# Designing an antibody Fv against a streptococcal DUF4298 protein

The target is a DUF4298 domain-containing protein from an unclassified Streptococcus.

Target sequence: MEVSKLKKLQKMEEAYAAFLPHLEAFSRELEQFQEAYQEYAQLREYYGSEDWWSLSEELSEDYKCGVLSQDRLYNLIQDHDELIADLLELSHRMYRNR

Starting Fv, numbered sequentially along each chain: VH: QVQLQESGPGLVAPSQSLSITCTVSGFSLRDNHVNWVRQPPGKGLEWLGMILKGGGTFYNSALKSRLSISKDNSKSQVFLKMNSLHTDDTARYYCAREEDSSADYWGQGTTLTVSS VL: DIVLTQSPASLSASVGETVTITCRASGNVRRSFAWYQQKQGKSPQLLVYYASFLEDGVPSRFSGSGSGTQYSLKINSLQPEDFGSYYCQHGKGKSRTFGGGTKLEIK

Modelled complex:
Amino acid sequence: MEVSKLKKLQKMEEAYAAFLPHLEAFSRELEQFQEAYQEYAQLREYYGSEDWWSLSEELSEDYKCGVLSQDRLYNLIQDHDELIADLLELSHRMYRNR
Amino acid sequence: QVQLQESGPGLVAPSQSLSITCTVSGFSLRDNHVNWVRQPPGKGLEWLGMILKGGGTFYNSALKSRLSISKDNSKSQVFLKMNSLHTDDTARYYCAREEDSSADYWGQGTTLTVSS
Amino acid sequence: DIVLTQSPASLSASVGETVTITCRASGNVRRSFAWYQQKQGKSPQLLVYYASFLEDGVPSRFSGSGSGTQYSLKINSLQPEDFGSYYCQHGKGKSRTFGGGTKLEIK
């Protein structure tokens, strides 16, 4: 029995053990992300809505934090859209290697 | 169908103020950010600032003390104001719609000449 | 403020050649990166957004790539209509800085 074949088998066992936890963690987080995505959709619709504009103009600066700030929802949406681009590229690569 | 068109004074004396209007059609200013960009003759593009669909503004830090961007959503107009003009502000001024963190539609630009 | 260093500033090439223009960002822009073409006397036109997505109507001989702080635009098999100026731009955070530009001229 060739020693080189046994060394390759060991490297493949090591690769399997190294990759499997990442696959499992990503699958679990993807499921949780999908379950939470309706909350994102509500926030996206709220940003720049009539209610958002009205409250931003009428409330004191103490209430202009969180989702009424100029930055919080802007940053969330920008980060979300960047993630879409990453996921599209990753999904294309994964599909080619199936 | 998406269009942006800049209109401005053309010629302005140094130390005075610039006011340029960007009129948009084919989209709502509630749905997209709008950027302002200028280009001096024979030179590159310089980002001036932007107004978010939510009304916030960001500016080029080198020009921030002289710039003001505002909009009127109901009139489909975005406004650029720049104070304390000098001859280096001579350029073609563009407004551009932002989609996907990039400028997908541009106006034709309007030329500003600052001359004594 | 993120600074973009675009190179080369000018480039001479023949029709049919392949050229690459590069842009380095002073901070991580996470693929929020665009490329524009500007022909003499015209407004800029978007070629690439999110580092590698082609805008509708852009020929497939154009391709963008990169991540983090390093980005490139590649033009395969140059055509006469490809000569002009090219600009990179980032879209991360609270600024939209342009690179200094590249003039692509016919040899």

All structures and binding outcomes here are computed predictions, not measurements.

## Round 1

Problem: VL Lys94 forms a salt bridge with target Asp71. Does VL K94H make a better or a worse binder?

Solution: Neither; predicted binding stays comparable, and the starting design remains the running best. VL His94 hydrogen-bonds to target Asn75, which may offset the lost bridge.

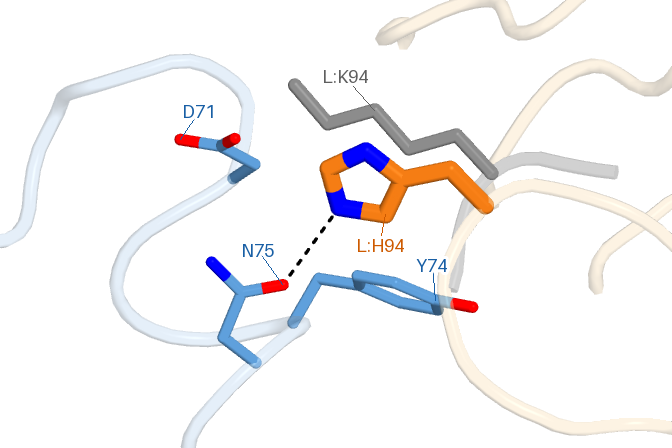
VL K94H, with the old side chain gray, the new one orange, and target Asp71, Tyr74 and Asn75 blue. Dashes in these pictures mark polar contacts in a single prediction; the text follows the consensus of the predictions, so the two can differ.

## Round 2

Problem: VL Arg96 hydrogen-bonds to target Tyr74. Does VL R96W favour binding or disfavour it?

Solution: It favours predicted binding and is kept. The tryptophan makes no lasting target contact, so the benefit is probably indirect: VH Glu98 now packs against and hydrogen-bonds to target Tyr74, while VH Phe58 shifts from that ring to target Asp71.

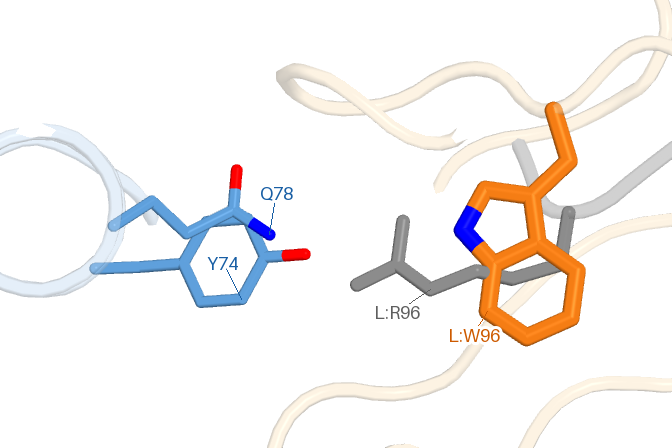
VL R96W with target Tyr74 and Gln78.

## Round 3

Problem: VH Gly56 grazes target Gln70. VL Arg31 forms salt bridges with target Asp86 and Glu89, and VL Lys92 with target Asp79 and Glu82. Would VH G56R with VL R31H/K92A make a poorer binder?

Solution: Yes, a far poorer one is predicted, with no reliable pose, and it is dropped. Removing two positive charges from opposite an acidic helix is a plausible cause.

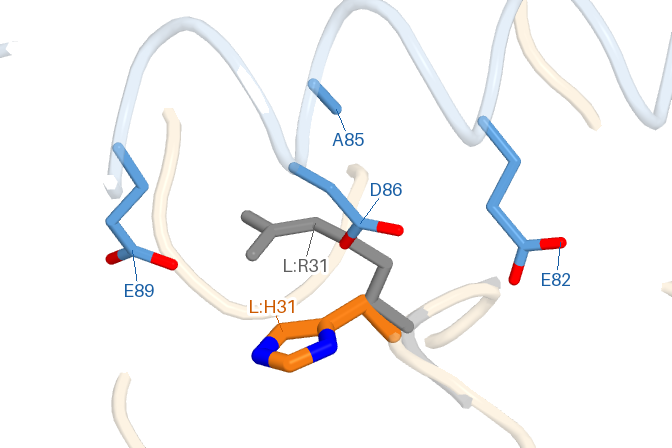
VL R31H with target Glu82, Ala85, Asp86 and Glu89.

## Round 4

Problem: VH Glu98 hydrogen-bonds to target Tyr74, VL Arg30 pairs with target Glu82 and Asp86, and VL Tyr50 rests on target Asp81, Glu82 and Ala85. Should I prioritize VH E98V with VL R30F/Y50F?

Solution: No; predicted binding falls sharply. No convincing complex emerges to explain why. Each mutation removes a polar group, but their effects cannot be separated.

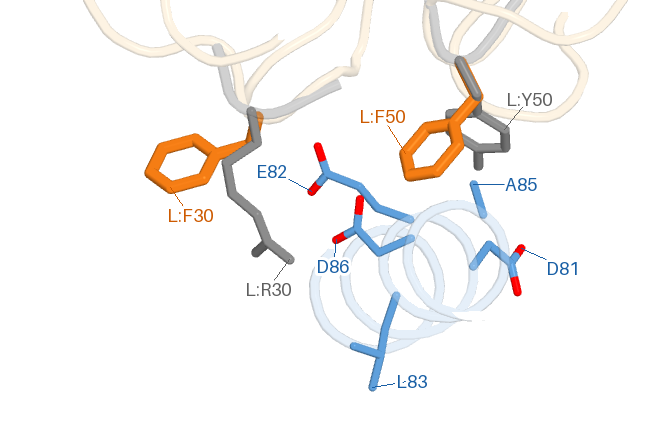
VL R30F/Y50F with target Asp81, Glu82, Ala85 and Asp86.

## Round 5

Problem: VH Leu52 lies against target Tyr74, VL Arg31 bridges target Asp86 and Glu89, and VL Ser32 hydrogen-bonds to target Glu82. Does binding rise after VH L52S with VL R31K/S32N?

Solution: No, it is predicted to fall steeply, and the running best stands. The pose is uncertain. Charge is preserved, so lost hydrophobic packing or altered hydrogen-bond geometry may be responsible.

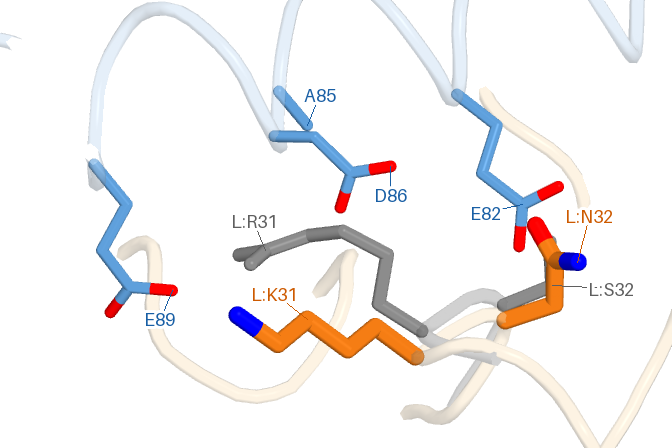
VL R31K/S32N with target Glu82, Ala85, Asp86 and Glu89.

## Round 6

Problem: VH Phe58 touches target Asp71, while VL Ser32 and Ser52 hydrogen-bond to target Glu82 and Glu89, respectively. What is expected of VH F58Y with VL S32Y/S52K?

Solution: Binding is likely much impaired relative to the running best, which stays. No dependable pose is found; perhaps tyrosine cannot fit where the small VL Ser32 meets the helix.

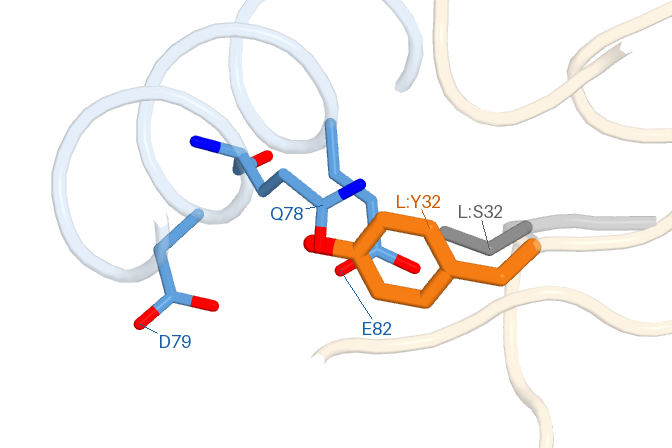
VL S32Y with target Gln78, Asp79 and Glu82.

## Round 7

Problem: VH Leu52 contacts target Tyr74, VH Gly54 skims target Tyr47, Trp52 and Trp53, and VL Phe53 covers target Ala85 and Leu88. Does VH L52I/G54M with VL F53H make a better or a worse binder?

Solution: A much worse one in the prediction, so it is set aside. Its placement is unclear, though polar histidine may suit that nonpolar patch less well than phenylalanine.

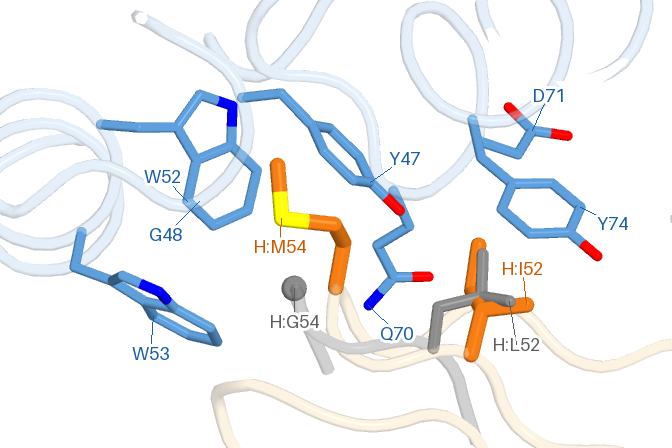
VH L52I/G54M with target Tyr47, Trp52, Trp53 and Tyr74.

## Round 8

Problem: VH Gly54 hardly reaches the target's aromatic cluster, VH Ser101 hydrogen-bonds to target Gln78, and VL Lys94 pairs with target Asp71 and touches Tyr74. Does VH G54I/S101Y with VL K94H favour binding or disfavour it?

Solution: It favours modelled binding, and all three mutations carry forward. VH Ile54 nestles against target Tyr47, Gly48 and Trp53, with a backbone hydrogen bond to the last. VH Tyr101 lies across target Gln78 and Asp81, hydrogen-bonding to the aspartate, and VL His94 hydrogen-bonds to target Asp71. The larger VH side chains plausibly fill vacant space, outweighing packing lost by VH Arg30, His33 and Lys53, though neither is tested alone.

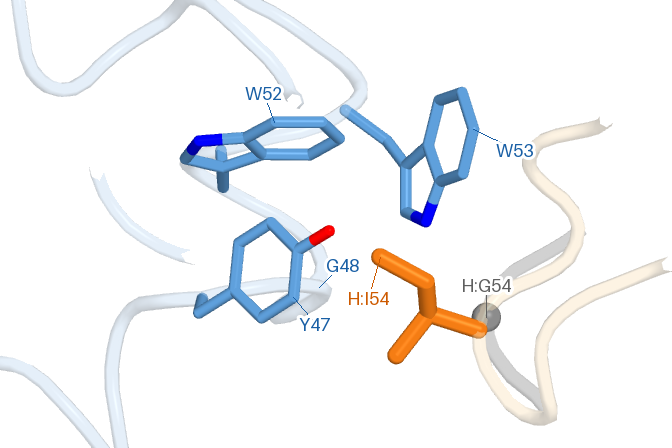
VH G54I with target Tyr47, Gly48, Trp52 and Trp53.

## Round 9

Problem: VH Tyr101 contacts target Gln78 and Asp81, VL Arg31 grips target Glu82, Ala85, Asp86 and Glu89, and VL Ser52 brushes that last residue. Would VH Y101D with VL R31K/S52L make a poorer binder?

Solution: Yes, it is predicted to be far poorer and is discarded. VL Lys31 keeps the salt bridges but loses target Glu82, and VL Leu52 meets target Ala85 and Glu89. VH Asp101 holds target Gln78 but loses Asp81 and sits near Glu82, so charge repulsion may contribute.

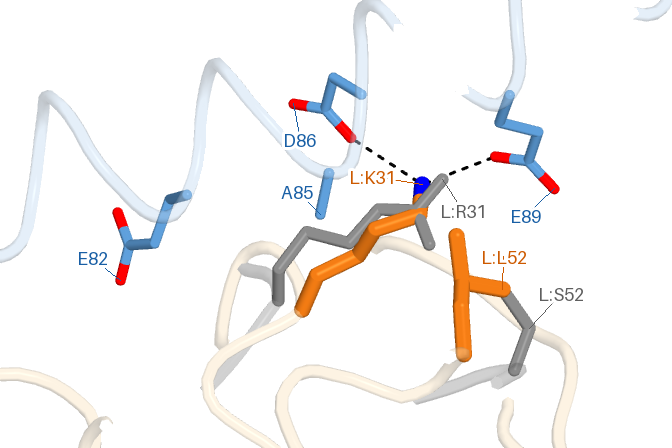
VL R31K/S52L with target Glu82, Ala85, Asp86 and Glu89.

## Round 10

Problem: VH Ile54 sits against the target's aromatic cluster, VL Arg31 bridges target Asp86 and Glu89, and VL Phe53 covers target Ala85 and Leu88. Should I prioritize VH I54R with VL R31Q/F53G?

Solution: No; expected binding drops greatly, and no trustworthy pose remains. The combination probably sacrifices both hydrophobic packing and charge pairing.

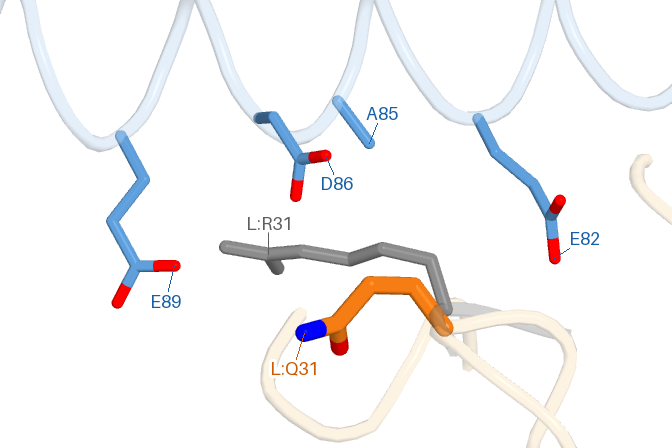
VL R31Q with target Glu82, Ala85, Asp86 and Glu89.

## Round 11

Problem: VH Gly56 grazes target Trp53, VL Arg30 pairs with target Asp79, Glu82 and Asp86, and VL Ser32 hydrogen-bonds to target Gln78 and Glu82. Does binding rise after VH G56S with VL R30E/S32R?

Solution: No, computed binding falls heavily, and the running best stays. The pose is unresolved, but the new glutamate may repel the target's acids, and arginine may overcrowd the serine's site.

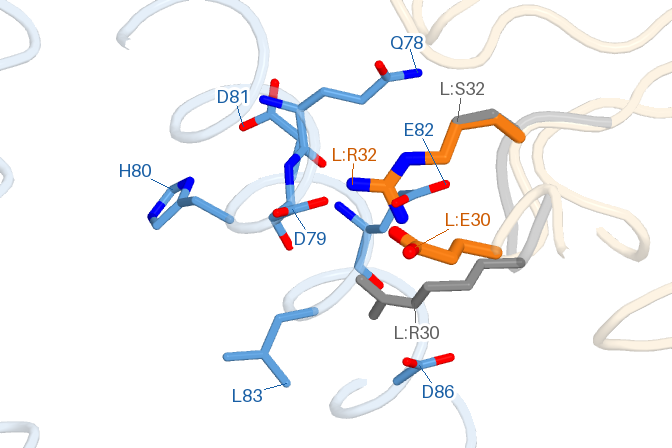
VL R30E/S32R with target Gln78, Asp79, Glu82 and Asp86.

## Round 12

Problem: VH Leu52 touches target Tyr74, VH Ile54 meets target Tyr47, Gly48 and Trp53, and VL Ser32 bonds to target Gln78 and Glu82. What is expected of VH L52Y/I54T with VL S32N?

Solution: Binding is likely far weaker, and nothing is kept. No clear pose forms; changing side-chain size and polarity at these close contacts may spoil the fit.

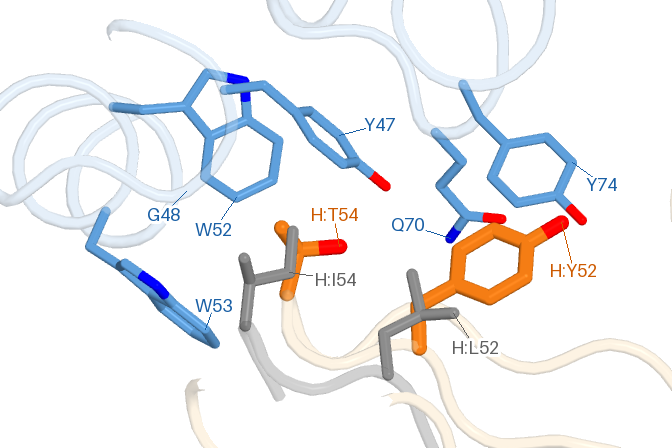
VH L52Y/I54T with target Tyr47, Trp53, Gln70 and Tyr74.

## Round 13

Problem: VH Phe58 now leans on target Gln70. Does VH F58Y alone make a better or a worse binder?

Solution: Neither; the prediction is comparable, so phenylalanine stays. The tyrosine adds hydrogen bonds to target Gln70 and Asp71 and packing against Tyr74. These may only repay the cost of taking its hydroxyl out of water.

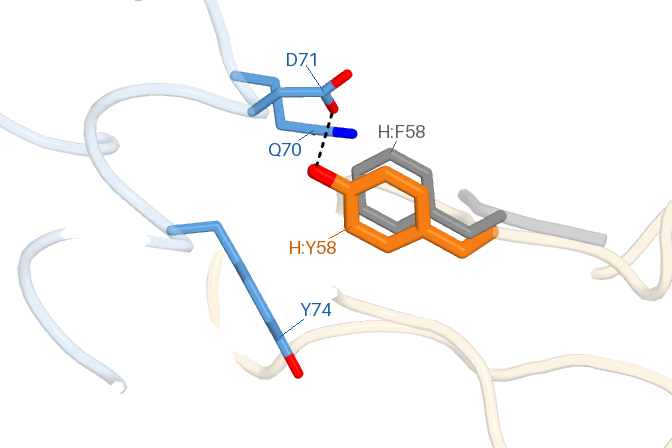
VH F58Y with target Gln70, Asp71 and Tyr74.

## Round 14

Problem: VL Gly91 makes a backbone hydrogen bond to target Gln78. Does VL G91S favour binding or disfavour it?

Solution: Neither, the prediction suggests, and glycine stays. Serine makes the same bond, which presumably depends little on the side chain.

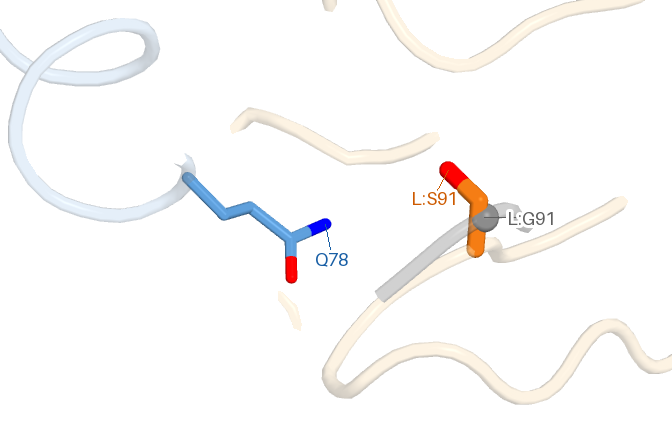
VL G91S with target Gln78.

## Round 15

Problem: VL Arg30 forms salt bridges with target Asp79, Glu82 and Asp86. Would VL R30G make a poorer binder?

Solution: No, it is predicted to be about as good, and the running best is unchanged. Glycine only grazes target Glu82. The lost bridges may be redundant because VL Arg31 and Lys92 engage the same acidic patch.

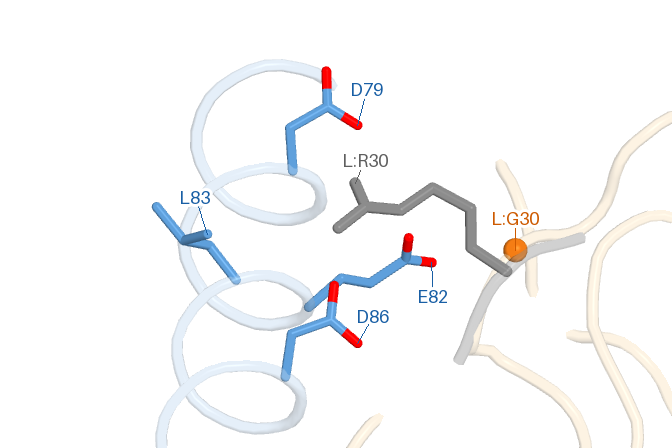
VL R30G with target Asp79, Glu82 and Asp86.

## Round 16

Problem: VH Phe58 leans on target Gln70, VH Glu98 now only brushes target Tyr74, and VL Ser95 has no consistent target contact. Should I prioritize VH F58Y/E98V with VL S95E?

Solution: Yes; predicted binding rises, and this becomes the running best. VH Tyr58 packs against target Gln70 and Tyr74 and hydrogen-bonds to Asp71, while neither VH Val98 nor VL Glu95 steadily touches the target. Nearby, VH Met50 reaches target Tyr74, and VH Leu52 and Thr57 reach target Gln70. Since VH F58Y alone changes little, one or both companions may help indirectly by repositioning the loops.

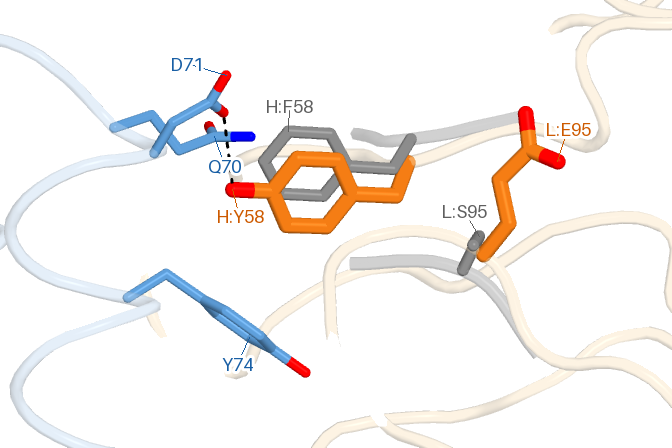
VH F58Y and VL S95E with target Gln70, Asp71 and Tyr74.

## Round 17

Problem: VH Tyr58 contacts target Gln70, Asp71 and Tyr74. Does binding rise after VH Y58K?

Solution: No, predicted binding falls, and tyrosine stays. Lysine forms a salt bridge with target Asp71 and still touches Tyr74, but loses Gln70. The contacts just gained by VH Met50, Leu52 and Thr57 also vanish, suggesting that the ring supports surrounding packing that a charge pair cannot replace.

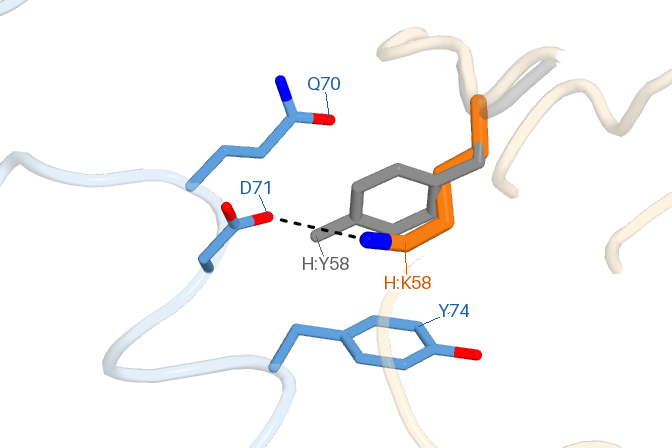
VH Y58K with target Gln70, Asp71 and Tyr74.

## What this target wants

The overall best comes from round 16 and carries VH G54I/F58Y/E98V/S101Y and VL K94H/S95E/R96W. Its predicted binding is far better than the starting design's, with moderate confidence in the interface.

Final sequence: VH: QVQLQESGPGLVAPSQSLSITCTVSGFSLRDNHVNWVRQPPGKGLEWLGMILKIGGTYYNSALKSRLSISKDNSKSQVFLKMNSLHTDDTARYYCARVEDYSADYWGQGTTLTVSS VL: DIVLTQSPASLSASVGETVTITCRASGNVRRSFAWYQQKQGKSPQLLVYYASFLEDGVPSRFSGSGSGTQYSLKINSLQPEDFGSYYCQHGKGHEWTFGGGTKLEIK

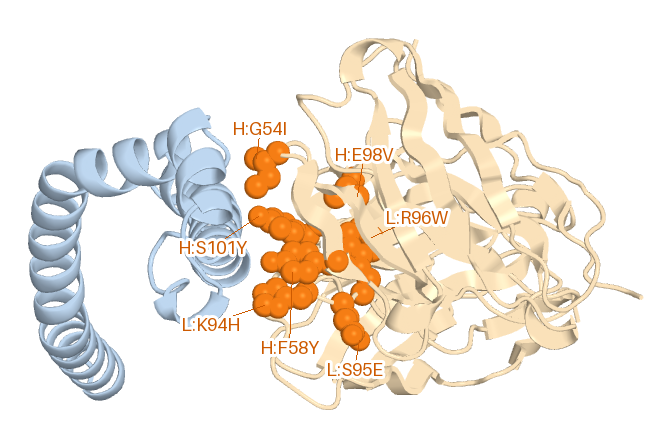
The final complex, with the target pale blue, the binder pale orange and the mutated side chains as orange spheres.

The predictions favour positive charge and close hydrogen bonding along the target's acidic helix: VL Arg31 at target Asp86 and Glu89, VL Lys92 at target Asp79 and Glu82, and small VL Ser32 at target Gln78 and Glu82. Every variant replacing these fares far worse, though always alongside other mutations. VL Arg30, by contrast, appears dispensable.

They also favour hydrophobic or aromatic packing: VH Ile54 by target Tyr47 and Trp52, VH Leu52 and Tyr58 on target Gln70 and Tyr74, VH Tyr101 on target Gln78 and Asp81, and VL Phe53 on target Ala85 and Leu88. VL Trp96 helps without steady target contact.

The predictions argue against acids facing target Glu82, larger side chains at VL position 32, and lysine in place of the ring at VH position 58.